Substitutions in a nanobody against a Streptomyces thioredoxin family protein

A tyrosine at the end of a helix, the only one in the sequence, marks the surface discussed here on the target, a Streptomyces thioredoxin family protein. All structures, and all gains, losses and neutral effects, were computational estimates rather than measurements.

Target: MTATADLLAVTDADFEKEVIASPIPVLVEFTASWCSPCRMMLPVLTQLAAERAGALKVLTMDVESNPRTQSDYSVLAMPTLIGFRNGEPITSLVGAVSGLRLREHFAGLL

Starting nanobody: QVQLQESGGGLVQPGGSLRLSCAASGTGKFSRFLGWYRQAPGKERELVASITFEDTTAYAESVEGRFTISRDNVKNTLYLQMNSLKPEDTAMYYCRDSLRKSWGQGTQVTVSS

Structure prediction before any mutation:
Amino acid sequence: MTATADLLAVTDADFEKEVIASPIPVLVEFTASWCSPCRMMLPVLTQLAAERAGALKVLTMDVESNPRTQSDYSVLAMPTLIGFRNGEPITSLVGAVSGLRLREHFAGLL
Amino acid sequence: QVQLQESGGGLVQPGGSLRLSCAASGTGKFSRFLGWYRQAPGKERELVASITFEDTTAYAESVEGRFTISRDNVKNTLYLQMNSLKPEDTAMYYCRDSLRKSWGQGTQVTVSS
Repeated sequence: MTATADLLAVTDADFEKEVIASPIPVLVEFTASWCSPCRMMLPVLTQLAAERAGALKVLTMDVESNPRTQSDYSVLAMPTLIGFRNGEPITSLVGAVSGLRLREHFAGLL
Repeated sequence: QVQLQESGGGLVQPGGSLRLSCAASGTGKFSRFLGWYRQAPGKERELVASITFEDTTAYAESVEGRFTISRDNVKNTLYLQMNSLKPEDTAMYYCRDSLRKSWGQGTQVTVSS
């Protein structure tokens, strides 16, 4: 039971459509079911998604189900966040961070 | 277009060390999303080390503490320092530039007693 403000998931099957072909910037959180820090990031990312609705797409990607994209972006540690603009990743961050640190690091998307 | 070439593999005894190199050439430079993969016989290719923007590194649990990924932006070269090698590290090792979706041809590492 996920609140409507919860983040949408992206998969290997739709990554091209949802991330690469997106007309607005995309922030992707690579996550896994065993990742407690990933769960701690949920409220931070949900708030960011709400603040930037229509201007930034915030998505999650479960690496256990999506090994192709995990491999394509060399994701090892969870969470890993990668910011995309015009189909290109422009920066990344590993580990859980405060909302302030997140916004500072990904300012180029905002 | 980036062309990748691995080197530095070989036969080594358990406990030994090797340093793998991956040179990028052609008309482009490495992107900022680089990794080392390996593939043992009969197994799927697996990511063992990655290095991203601002030299943030990560390692698979099986190699953490023993392997170190690094890059030299002047030489446009990616490295994997492999210490305390074990027989289970035997594999073909590949570098990958994820943004360019480029693979090297691989370099064999064999660790045998």

Numbering is sequential along each chain, not an antibody scheme. Every substitution was made in the nanobody and compared with the reference, meaning the best design up to that point.

The first variant was F33A in CDR1. The starting nanobody had no reliable pose, so F33 had no assignable contacts. Predicted binding was weaker, and the pose remained too uncertain to explain why.

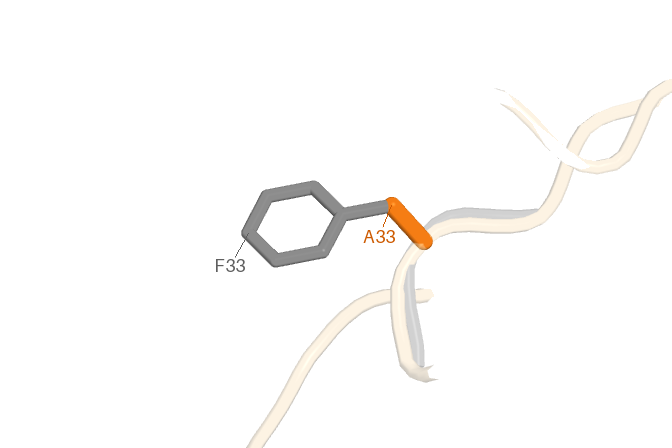
F33A with the old binder laid onto the new pose, the old side chain gray and the new one orange; target residues, blue in close-ups, are too distant to be drawn. Each close-up shows one of several predicted models, with close polar atoms joined by dashes; only those that persist from model to model count as bonds in the text.

E54D shortened an acidic CDR2 side chain whose partners were likewise unknown. It was predicted to be damaging, again without a trustworthy pose to interpret.

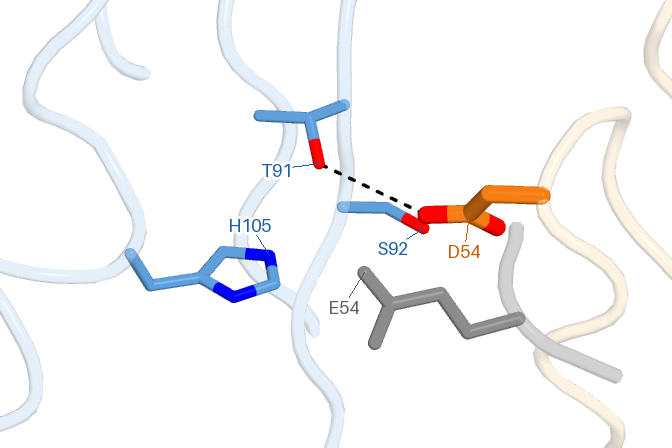
E54D with target T91, S92 and H105.

T52I replaced a CDR2 threonine, also without defined contacts. This was predicted to be advantageous and became the reference. The nanobody now had a credible pose, with I52 against target S74. A larger nonpolar side chain may have helped it settle on that loop.

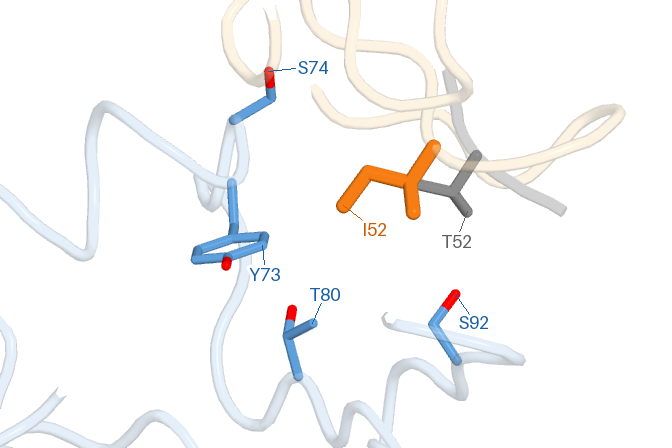
T52I with target Y73, S74, T80 and S92.

E54D was then tried on this background, where E54 made no lasting contact with the target. It was predicted to be tolerated, and the reference stayed. D54 found no steady partner either, which probably explains the indifference.

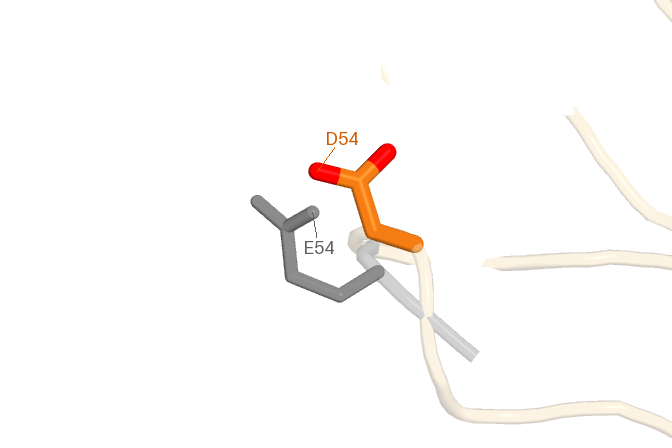
E54D, with no target residue close enough to be drawn.

F33Y added a hydroxyl to a ring that lay against target Y73, I82 and P89, while the residue's backbone hydrogen-bonded to target S74. Predicted binding was far weaker. The pose became uncertain again, suggesting that this largely nonpolar patch accommodated the hydroxyl poorly.

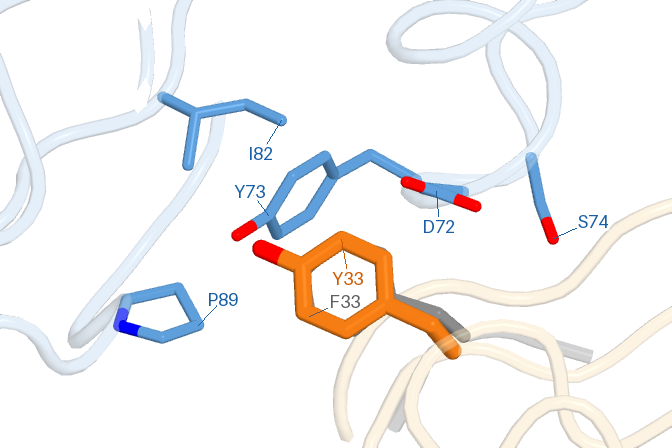
F33Y with target Y73, S74, I82 and P89.

T56Q lengthened a CDR2 residue that rested on target V94. Predicted binding was stronger, and this variant became the reference. Q56 hydrogen-bonded to the V94 backbone, so its longer reach and amide probably suited the polar main chain of that strand.

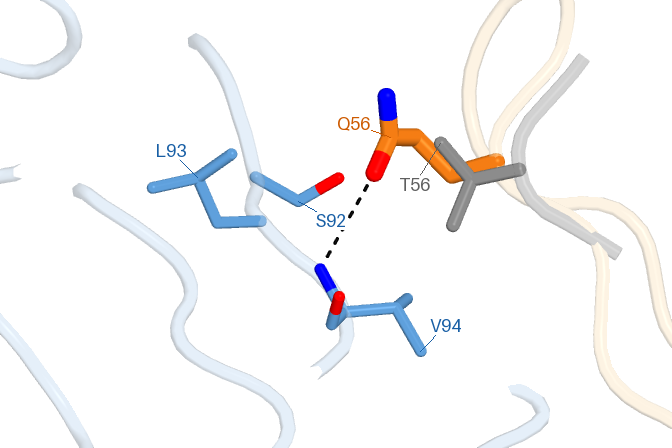
T56Q with target S92, L93 and V94.

F33L removed the aromatic ring, which at this stage touched target Y73 and P89, with the backbone still bonded to S74. The substitution was predicted to be severely damaging. L33 kept only Y73, and nanobody S98 lost its contacts with target S71 and D72. New contacts from nanobody Y37, L47 and I52 did not compensate. Leucine probably covered too little of the patch to hold the arrangement.

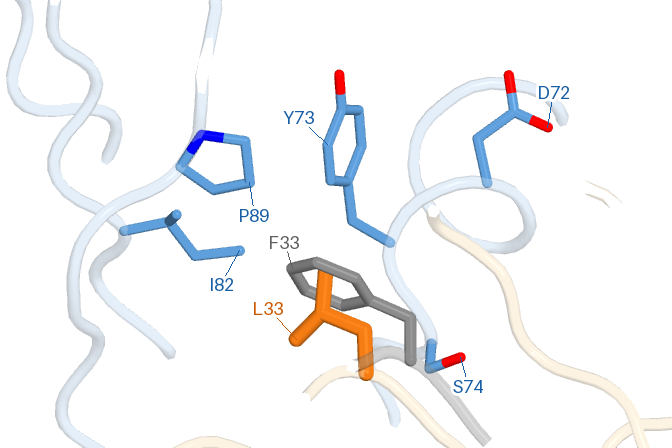
F33L with target Y73, S74, I82 and P89.

K101Q neutralized a CDR3 lysine that formed a salt bridge with target D72 but also sat near the positive target R68. Predicted binding was weaker. Q101 only grazed D72, so the salt bridge was apparently worth more than relief from the nearby like charge.

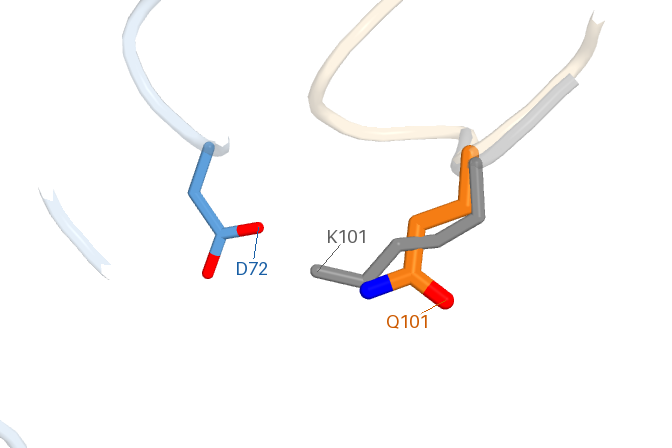
K101Q with target D72.

L99I moved the branch point of a CDR3 side chain lying against target Y73. This was predicted to be damaging. I99 still touched Y73, so the contacts did not explain the loss, although branching closer to the backbone may have fitted less well.

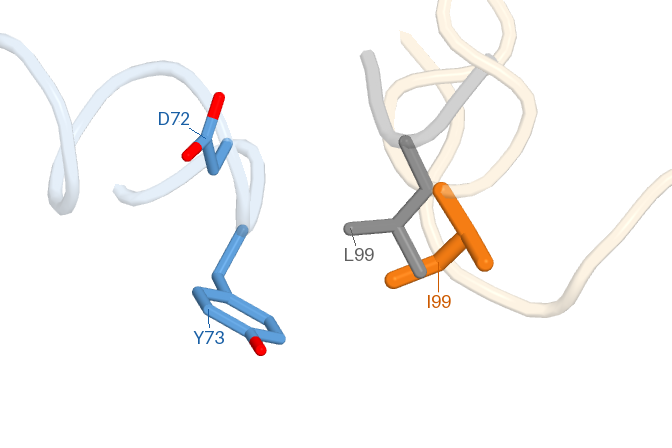
L99I with target D72 and Y73.

F53I replaced a CDR2 ring that lay along target P89, I90, T91 and S92. It was predicted to be advantageous and was carried forward. I53 kept the packing with the first three and made a backbone hydrogen bond to S92. Nanobody I52 also reached target V94, and E54 gained a hydrogen bond to target T91. The smaller side chain probably let CDR2 sit closer to the strand.

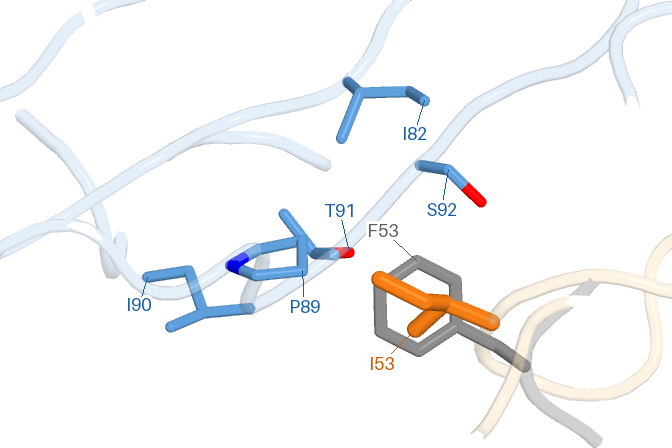
F53I with target P89, I90, T91 and S92.

The next variant combined R32Y in CDR1 with E54D. R32 had hydrogen-bonded to the backbone of target P89. E54 had rested on target T91 and hydrogen-bonded to T91, H105 and the S92 backbone. Predicted binding was stronger, and both substitutions entered the reference. Y32 had no steady contact, while D54 kept the T91 and S92 interactions but not H105. Nanobody I53 traded packing on P89 for S92, I52 left V94, and Q56 lost a bond to the S92 backbone. The contacts did not explain the gain, and neither substitution could be credited alone, since E54D had been tried singly only on earlier backgrounds.

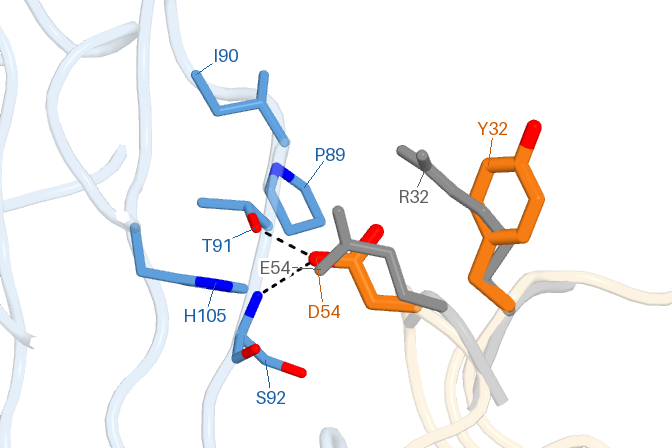
R32Y and E54D with target P89, T91, S92 and H105.

I52F enlarged the side chain resting on target S74. Predicted binding was much weaker. F52 touched target V75 and V94 as well as S74, but nanobody F33 and L34 both lost their backbone hydrogen bonds to S74. The ring probably wedged CDR1 away from the loop, at a cost the extra packing could not repay.

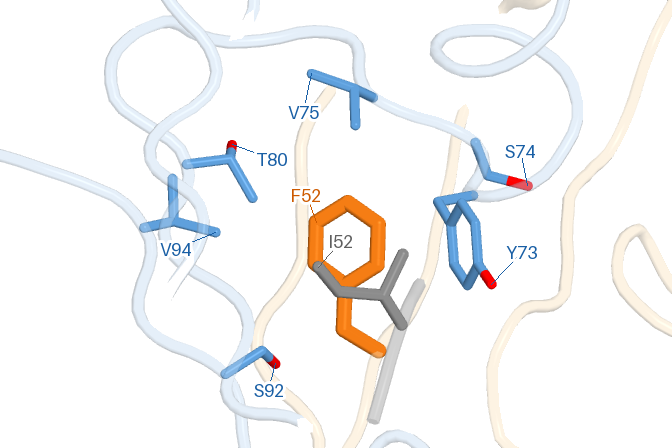
I52F with target S74, V75 and V94.

F33Y was tried on the current reference, where F33 touched target Y73, I82 and P89 and its backbone bonded to S74. It was predicted to be highly damaging. This time the pose held, and Y33 kept every contact except I82. That fitted the idea that a polar tip was unwelcome beside the isoleucine.

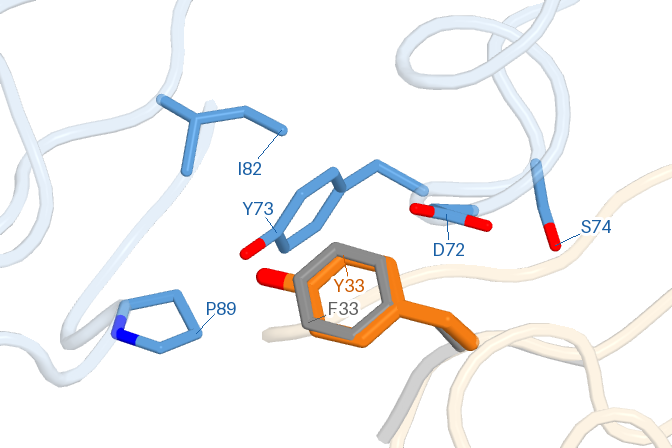
F33Y with target Y73, S74, I82 and P89.

L34P altered a CDR1 residue that met the target through a backbone hydrogen bond to S74. Predicted binding fell sharply, and no dependable pose remained. Proline lacks an amide hydrogen and restricts the main chain, and either property could have disrupted the pairing with S74.

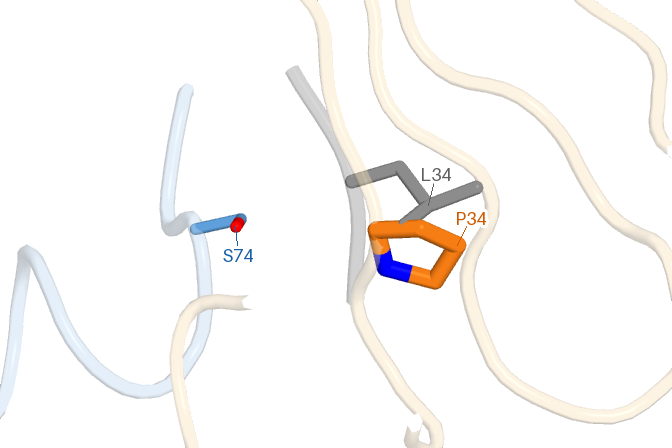
L34P with target S74.

G35P changed the adjacent glycine, which only brushed target S74. The prediction was for weaker binding. P35 pressed against S74, and nanobody I53 and R96 gained contacts with target P89 and S71 respectively, but the L34 backbone bond disappeared. The rigid ring probably disturbed its neighbor's geometry.

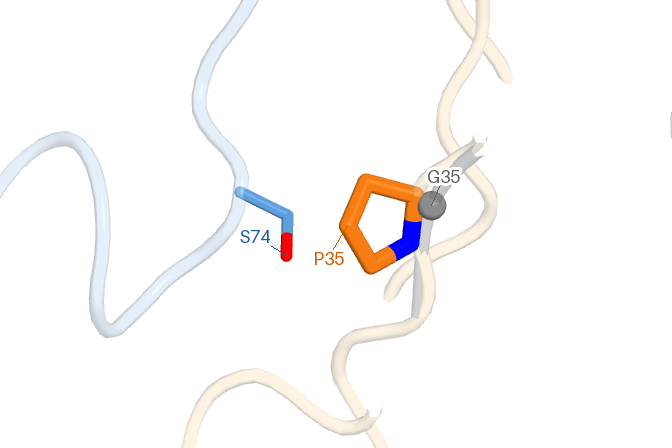
G35P with target S74.

S98H replaced a small CDR3 residue that hydrogen-bonded to target S74 and the S71 backbone and lay against D72. It was predicted to be very damaging. H98 kept the S71 bond but lost D72 and merely rested on S74. The space probably suited a small hydroxyl better than a bulky imidazole.

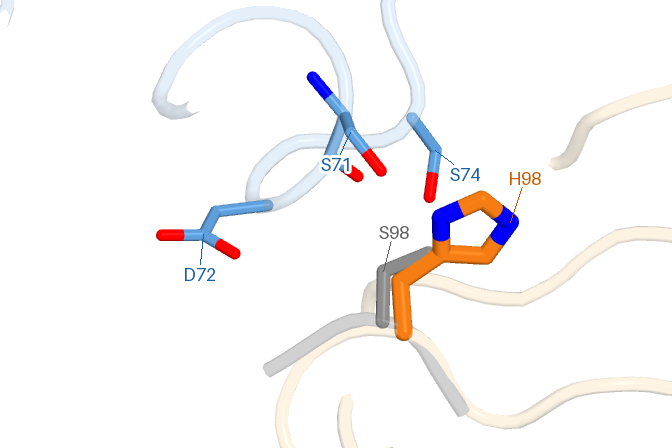
S98H with target S71, D72 and S74.

R96K exchanged one positive side chain for another at the base of CDR3, where R96 made only glancing contact with target S71. It was predicted to be tolerated and was not adopted. K96 hydrogen-bonded to S71, but that bond apparently added little, perhaps because it competed with water.

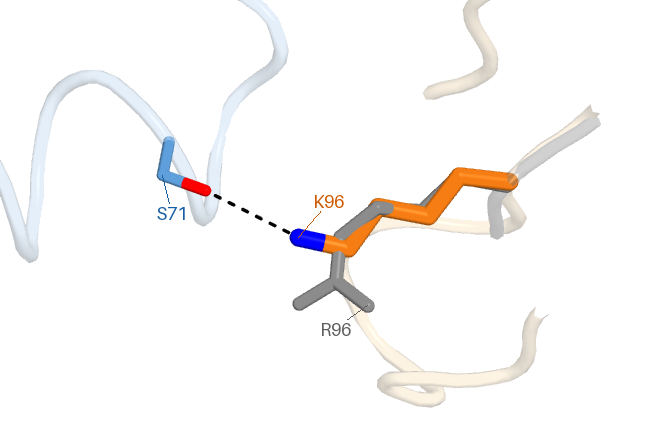
R96K with target S71.

The best design overall carried R32Y, T52I, F53I, E54D and T56Q. Its modelled interface was confident, and its predicted binding was far stronger than that of the starting nanobody.

Final nanobody: QVQLQESGGGLVQPGGSLRLSCAASGTGKFSYFLGWYRQAPGKERELVASIIIDDQTAYAESVEGRFTISRDNVKNTLYLQMNSLKPEDTAMYYCRDSLRKSWGQGTQVTVSS

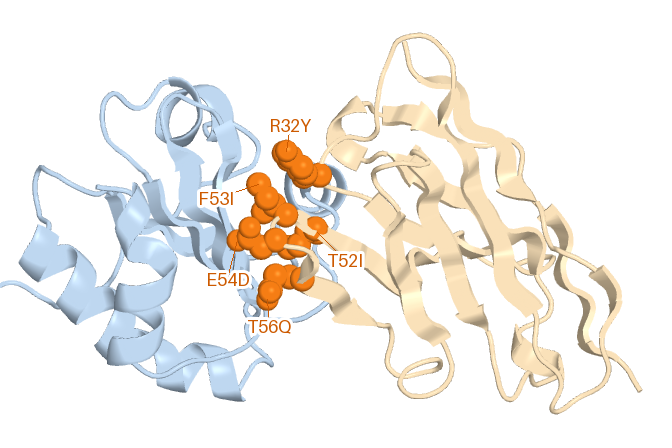
The final complex, with the target pale blue, the nanobody pale orange and the side chains that differ from the start as orange spheres.

The predictions favored a binder that engaged both the target's S71 to A77 segment and its P89 to V94 strand. Target S74 was the hub, hydrogen-bonding with the backbones of nanobody F33 and L34 and with S50 and S98, while I52 lay against it. The patch of target Y73, I82 and P89 favored phenylalanine at nanobody position 33. Around target S71, D72 and Y73, the preferred nanobody residues were a small serine at 98, leucine at 99 and a positive lysine at 101.

Along the strand, the predictions favored a compact hydrophobic I53, an acidic residue at 54 to bond with target T91 and S92, and Q56 to reach the target's V94 backbone. Nanobody L47 and A58 covered target L76, but were never varied.

The changes to avoid, by these predictions, were tyrosine or a smaller side chain at nanobody position 33, proline at 34 or 35, bulky rings at 52 or 98, isoleucine at 99 and loss of the charge at 101. Extra packing did not pay in variants that gave up hydrogen bonds to target S74.